# A minibinder on the helices and sheet edge of mycothiol acetyltransferase

The binder covers a broad surface of a mycothiol acetyltransferase from Pseudomonadota: a helical face mixing hydrophobic and charged side chains, a pair of aromatic loops, and an exposed strand edge. It has 63 residues, forming two helices and an extended tail.

Target sequence: MTRVVDVLNADWPGKPPGLRFRDELEDDRDVAMALYRSVREPELALTDWDESMRRAFVAQQFDAQAAQYRQHYPGAEFLLLQFGDSVIGRLYVHLTQAELRLMEVTLLPSERGKGLGTSLTNALLAIADQQQLPVTLHVEPFNPAYRLYQRLGFAKLREHNYYHFLQHLPTCAEPSV

Starting binder: NKEELAEEYQKAFAELRKLIAESRNGKDNSEEIREAARKLLELWLSWSAKHGDFVPVPNFSLI

Predicted complex (target, then binder):
Amino acid sequence: MTRVVDVLNADWPGKPPGLRFRDELEDDRDVAMALYRSVREPELALTDWDESMRRAFVAQQFDAQAAQYRQHYPGAEFLLLQFGDSVIGRLYVHLTQAELRLMEVTLLPSERGKGLGTSLTNALLAIADQQQLPVTLHVEPFNPAYRLYQRLGFAKLREHNYYHFLQHLPTCAEPSV
Amino acid sequence: NKEELAEEYQKAFAELRKLIAESRNGKDNSEEIREAARKLLELWLSWSAKHGDFVPVPNFSLI
């Protein structure tokens, strides 16, 4: 069966030269945790917590997130994005018979706002469209990516306290006549 | 109680994120942020001391 990683490592519109995707392994814990820290940095930077406490918080929260993803999404692809040997992001997806679930997508701050998020999201939409599947995700209403998802045709289906559930339908989802 | 503490933790983290978003939009709320961070820290330490596992924080998309 073709995995999402195999399609992402082929050509698609807007793929930067040299971008590669690979499975996250246990040996990647430090780099994956550093990516996670970059997600938390806006919250951490505004606190008066010392660095020891910030590190302990990040490590515990990262490990809990990793365990929960693996427990709740068996068979998901937990991918790293690289240029050469430099890891620049995380992409966690779960392709099933029902949907392509976008579980996590994080680029290093230096890689954000350069169009990679748009082209990557469009690549995932194309993968799902080819299989006539929706793409789904949860996102906080204040997340900068929210507007990108709306612009790319995601619709809000429901709200749950801290998150909006968004869905993009395939372009050829019409049942047979 | 584990479920009650997990709910309090998630609520405290959501409040902190809300206050930070308001601060980025120009609101002067640094004292509220510090108090929310202290509350989150107290809940996180209480959870760690009592349970040994962790309530995961909400997922993010940063692209």

Every structure and binding effect described here is predicted by computation, not measured. Each mutant carries swaps in the binder and is compared with the template, the best design up to that point.

## The first helix and the tail

The first mutant changes K to T at position 11 and F to S at position 60, and it scores above the starting design. Position 11, in the first helix, only grazes target Y162 either way. In the tail's strand, the phenylalanine lay against target V39 and R40, whereas serine brushes R40, E104 and V105. Binder Q10 gains a hydrogen bond to target Y162. A smaller residue may let the strand settle, but neither swap is tested alone. Both enter the template.

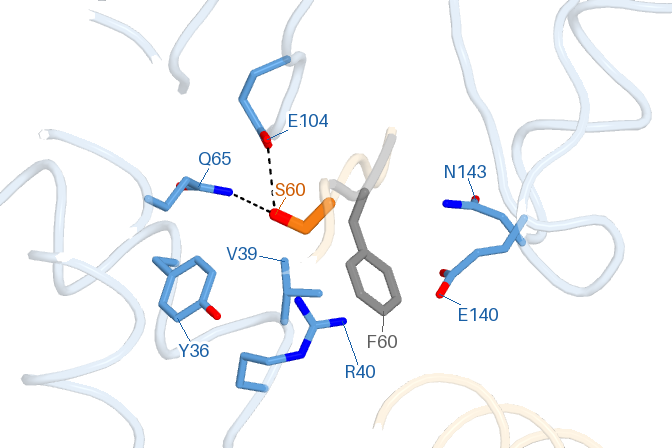
F to S at position 60 near target V39, R40 and E104, with the old side chain gray, the new one orange and target residues blue. Here and below, any dashes link polar atoms that lie close in one sampled model; only those that persist from model to model count as bonds in the text.

Next come Y to H at position 9, A to W at position 14 and P to F at position 58, with a neutral predicted effect. Histidine loses the tyrosine's hydrogen bond to target Q61, while tryptophan reaches beyond target Y162 to E140 and F142. In the tail, phenylalanine lies against target Q68 and Y69, where proline met Y162 and Y163. Gains and losses may cancel, and the template stays.

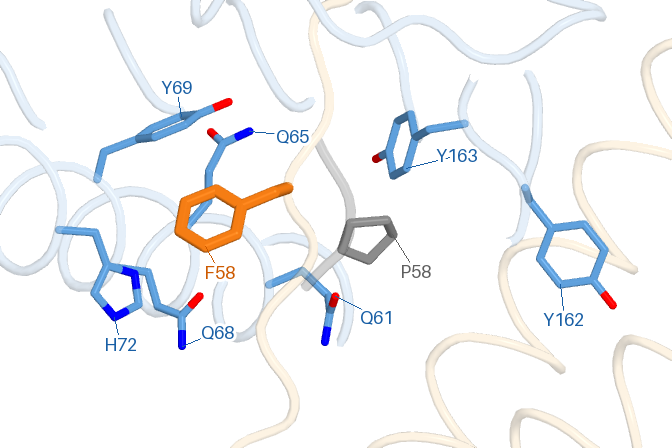
P to F at position 58, among target Q68, Y69, Y162 and Y163.

With R to G at position 17 and A to L at position 37, the mutant scores far below the template. It cannot be placed reliably on the target, so only the old contacts are informative. The arginine forms a salt bridge with target E140 and rests on E43 and F142, which glycine cannot do. The alanine, in the second helix, sits against target T47 and W49, where leucine might not fit. Either swap could be responsible.

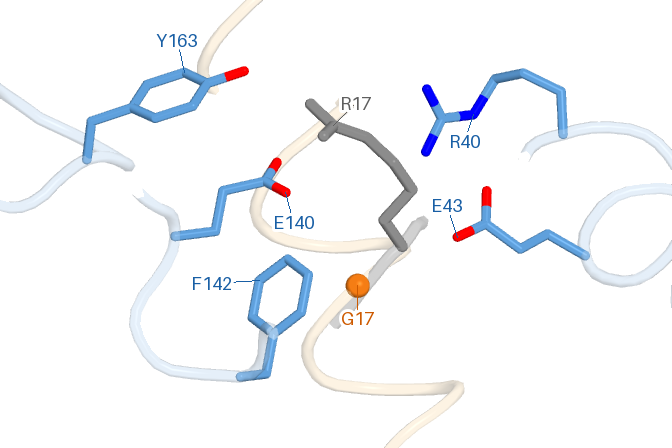
R to G at position 17, overlaid on the earlier pose beside target E43, E140 and F142.

Changing F to W at position 13 leaves the score about level. The larger ring keeps target R40 and F57 and adds L44, so there seems to be room here but little reward for filling it.

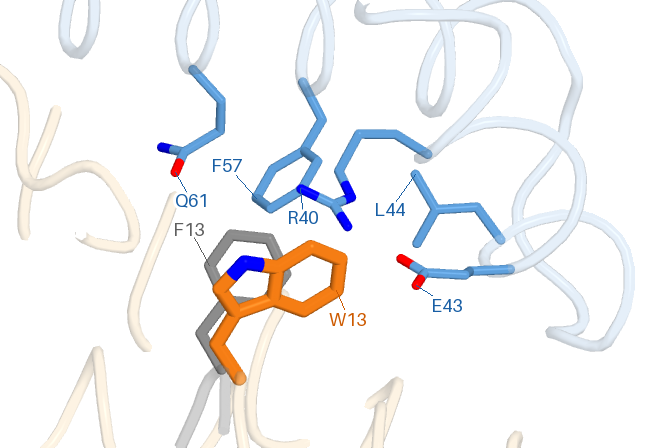
F to W at position 13, with target R40, L44 and F57.

For V to I at position 55, the predicted effect is negative. This loop valine lightly touches target Q60, Q61 and A64, while isoleucine only skims Q68. The extra methyl group may displace the loop, though such faint contacts explain little.

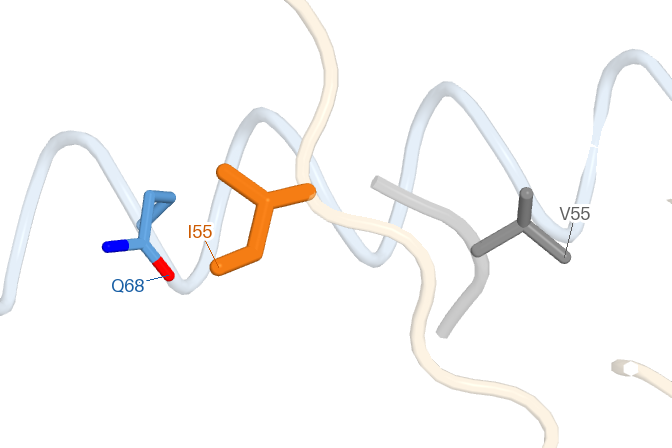
V to I at position 55 near target Q68, with the old binder overlaid on the new pose.

A swap of E to Q at position 7 makes no appreciable difference. The glutamate's hydrogen bond to target N161 fades to a glancing contact, suggesting that this bond near the start of the helix is dispensable.

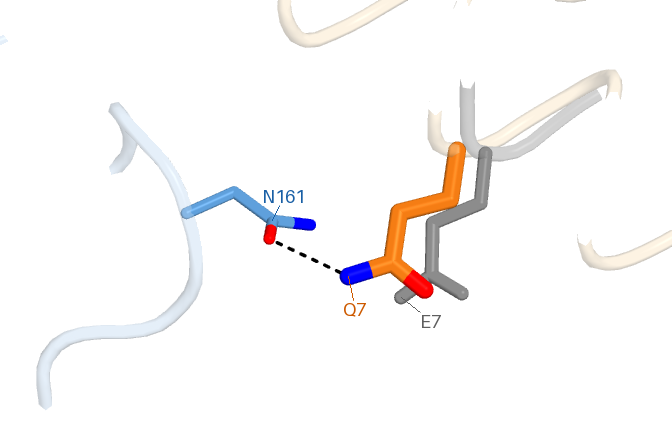
E to Q at position 7, beside target N161.

Combining Y to E at position 9 with V to A at position 55 has a large negative predicted effect. No dependable pose emerges. The tyrosine had stacked against and hydrogen-bonded to target Q61, which the valine also touched. Losing the ring and trimming the valine may leave that patch uncovered, though their shares cannot be separated.

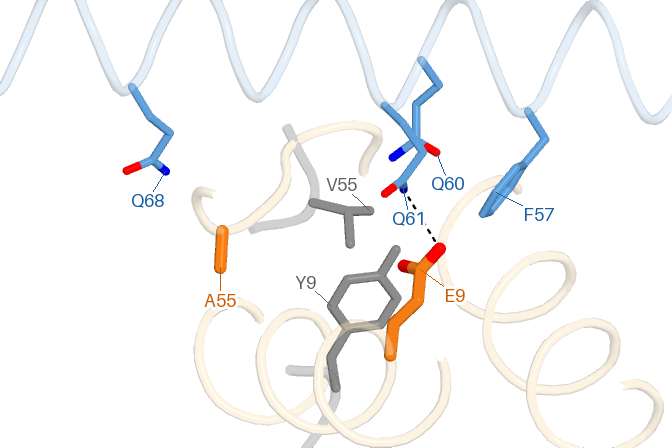
Y to E at position 9 and V to A at position 55, with target F57, Q60, Q61 and Q68.

The mutant with P to M at position 58 scores alongside the template. Proline's packing on target Y162 and Y163 gives way to a backbone hydrogen bond with Y163. The loop apparently does not need proline's rigidity.

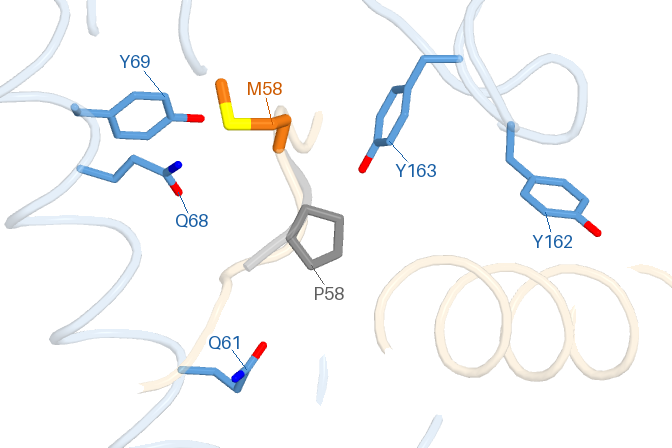
P to M at position 58, near target Y162 and Y163.

Two acids, V to D at position 57 and L to D at position 62, together have a neutral predicted effect. Position 57 leaves target Q65 for a hydrogen bond with Y36 and a salt bridge with R40. Position 62 keeps target V39 but trades R112 and P144 for T106, and approaches the like charge of E104. Its backbone still pairs with target V105 and L107, which may be what matters. The template is unchanged.

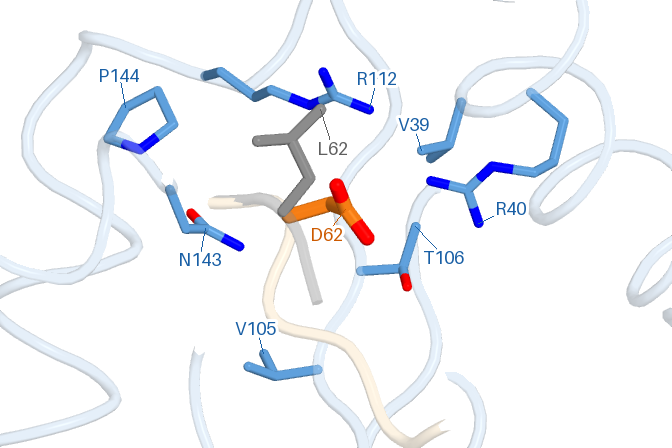
L to D at position 62, among target V39, V105, T106 and R112.

## The helical face and the strand pocket

The next mutant carries A to V at position 14, L to F at position 16 and W to F at position 44, and it scores above the template. Valine extends from target Y162 to F142 and Y163, and the ring at 16 spreads from target T47 onto E43 and L44. In the second helix, the smaller ring at 44 keeps target F57 and Q60 but gives up M53, A56 and the hydrogen bond to Q60. Broader packing by the first helix is a plausible cause, although no swap is isolated. All three are carried forward.

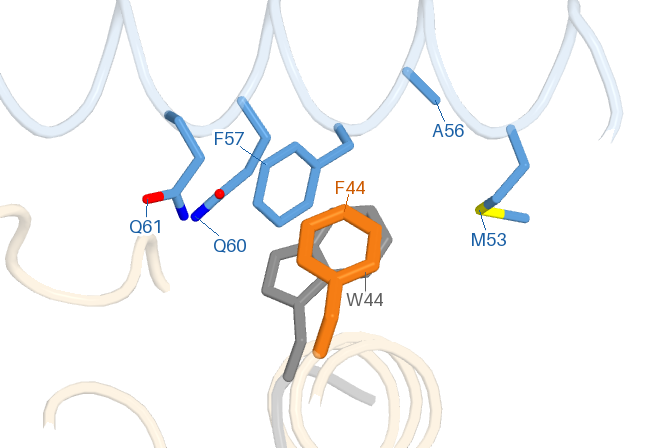
W to F at position 44, facing target M53, A56, F57 and Q60.

With S to H at position 61, the score hardly moves. Histidine keeps the hydrogen bond to target Y149, loses the backbone bond to N143, and reaches into a pocket lined by L102, V105, L137 and V139, bonding to the backbone of H138. The cost of burying a polar ring may offset the added packing.

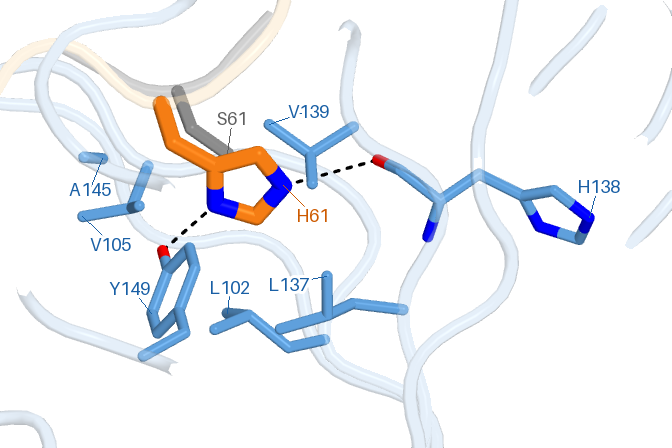
S to H at position 61, surrounded by target L102, V105, L137, V139 and Y149.

The predicted effect of R to N at position 17 with I to V at position 20 is strongly negative. Asparagine loses the salt bridge to target E140 and the packing on F142, while valine keeps target L46 but lets go of E43. Both mutants lacking this arginine fare badly, which points to it, although each has a second swap.

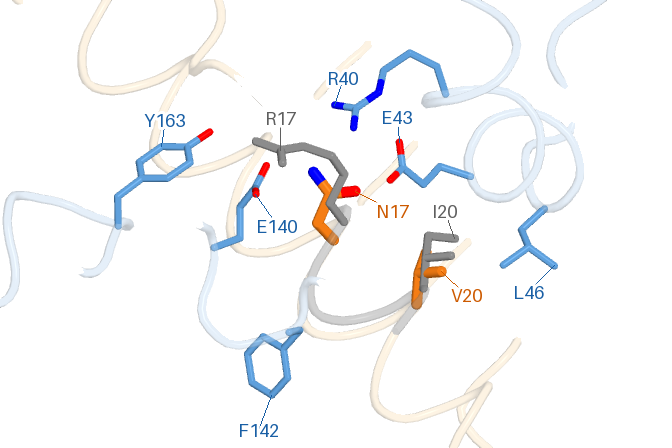
R to N at position 17 and I to V at position 20, near target E43, L46, E140 and F142.

Changing Y to E at position 9, F to Y at position 13 and F to W at position 16 puts the mutant far below the template. The binder shifts on the target, and the glutamate finds no lasting partner. Position 13 leaves target R40 and F57 for Y162, and position 16 retains only target E43. Glutamate at 9 again accompanies a large drop, but either new ring could also disturb the fit.

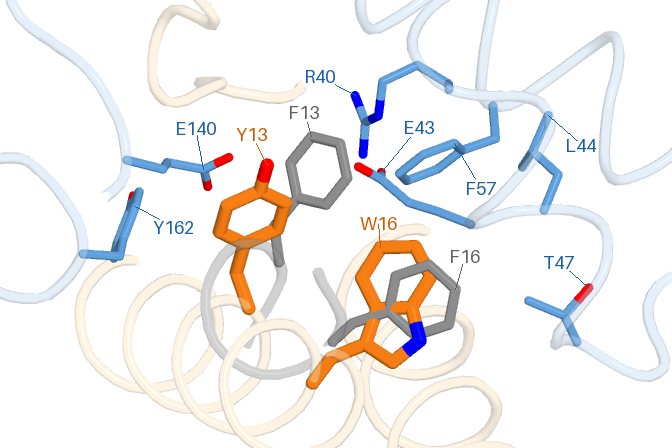
F to Y at position 13 and F to W at position 16, with target R40, E43, F57 and Y162.

On its own, L to D at position 62 scores level with the template. The side chain again trades target R112 and P144 for T106, while the backbone pairing with V105 and L107 survives. This supports a main-chain role for the position.

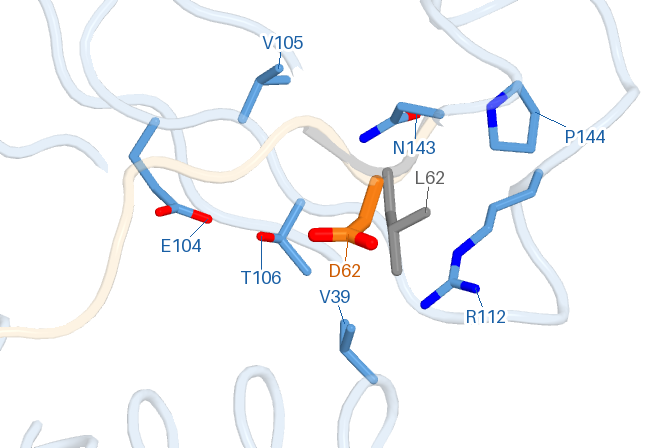
L to D at position 62, near target V39, E104, V105 and T106.

## The second helix and the strand edge

For A to G at position 37, the predicted effect is positive. The methyl group's contact with target T47 disappears, the backbone hydrogen bond to W49 remains, and binder R38 now packs against target D48. Glycine usually destabilizes a helix, but here it may allow a closer approach to the target's loop, consistent with the poor showing of the leucine-bearing mutant. The swap joins the template.

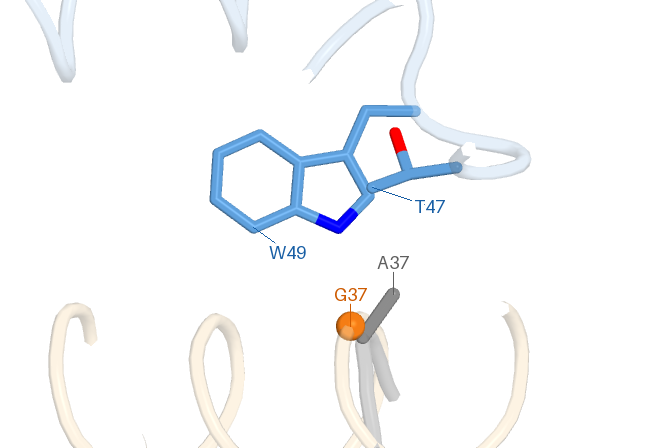
A to G at position 37, beside target T47 and W49.

Pairing S to H at position 61 with L to D at position 62 gives essentially no predicted change. Histidine enters the pocket by target Y149, this time keeping the backbone bond to N143, and aspartate preserves the pairing with target V105 and L107. Neutral separately, the swaps are also neutral together.

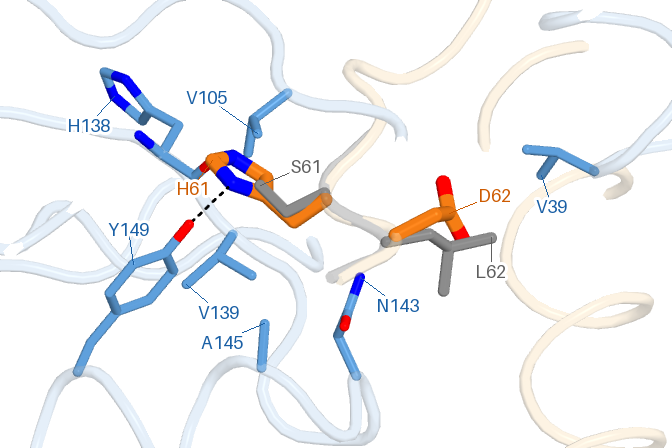
S to H at position 61 and L to D at position 62, with target V39, V105, N143 and Y149.

A mutant with L to A at position 19, S to H at position 61 and L to D at position 62 scores about even with the template. Position 19, in the first helix, has no persistent target contact with either side chain. The strand residues sit much as in the preceding mutant, with aspartate near target E104, and none of these swaps is kept.

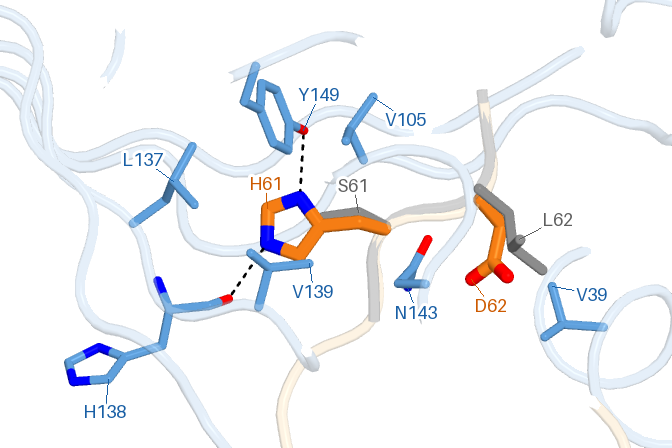
S to H at position 61 and L to D at position 62, among target V39, V105, L137 and Y149.

## The whole interface

The best design carries T11, V14, F16, G37, F44 and S60. It scores far above the start, and its interface is predicted with confidence.

Final binder: NKEELAEEYQTAFVEFRKLIAESRNGKDNSEEIREAGRKLLELFLSWSAKHGDFVPVPNSSLI

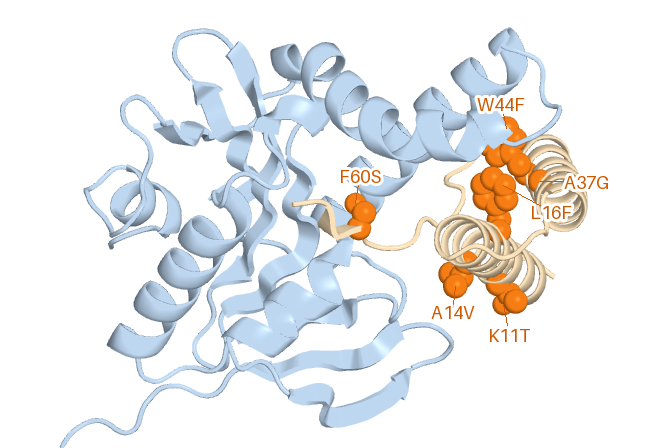
The final complex, with the target pale blue, the binder pale orange and side chains that differ from the start as orange spheres.

The predictions favor an aromatic first helix, with binder Y9 on target Q61, F13 on R40 and F57, and F16 on E43, L44 and T47. Beside these, binder V14 covers target F142 and Y162, R17 reaches E140, and I20 meets E43 and L46. On the second helix they favor glycine at 37 against the target's W49 loop, followed by hydrophobic side chains at 40, 41 and 44 over target W49, M53 and F57.

The tail pairs its backbone with target V105 and L107 and rests binder I63 in the adjoining hydrophobic patch. Serine at 60 and valine at 55 suit the models, while 58, 61 and 62 tolerate quite different side chains. The predictions argue against isoleucine at 55 and, on the evidence of combined swaps only, against an acid at 9, bulk at 37, or shortening the side chains at 17 and 20.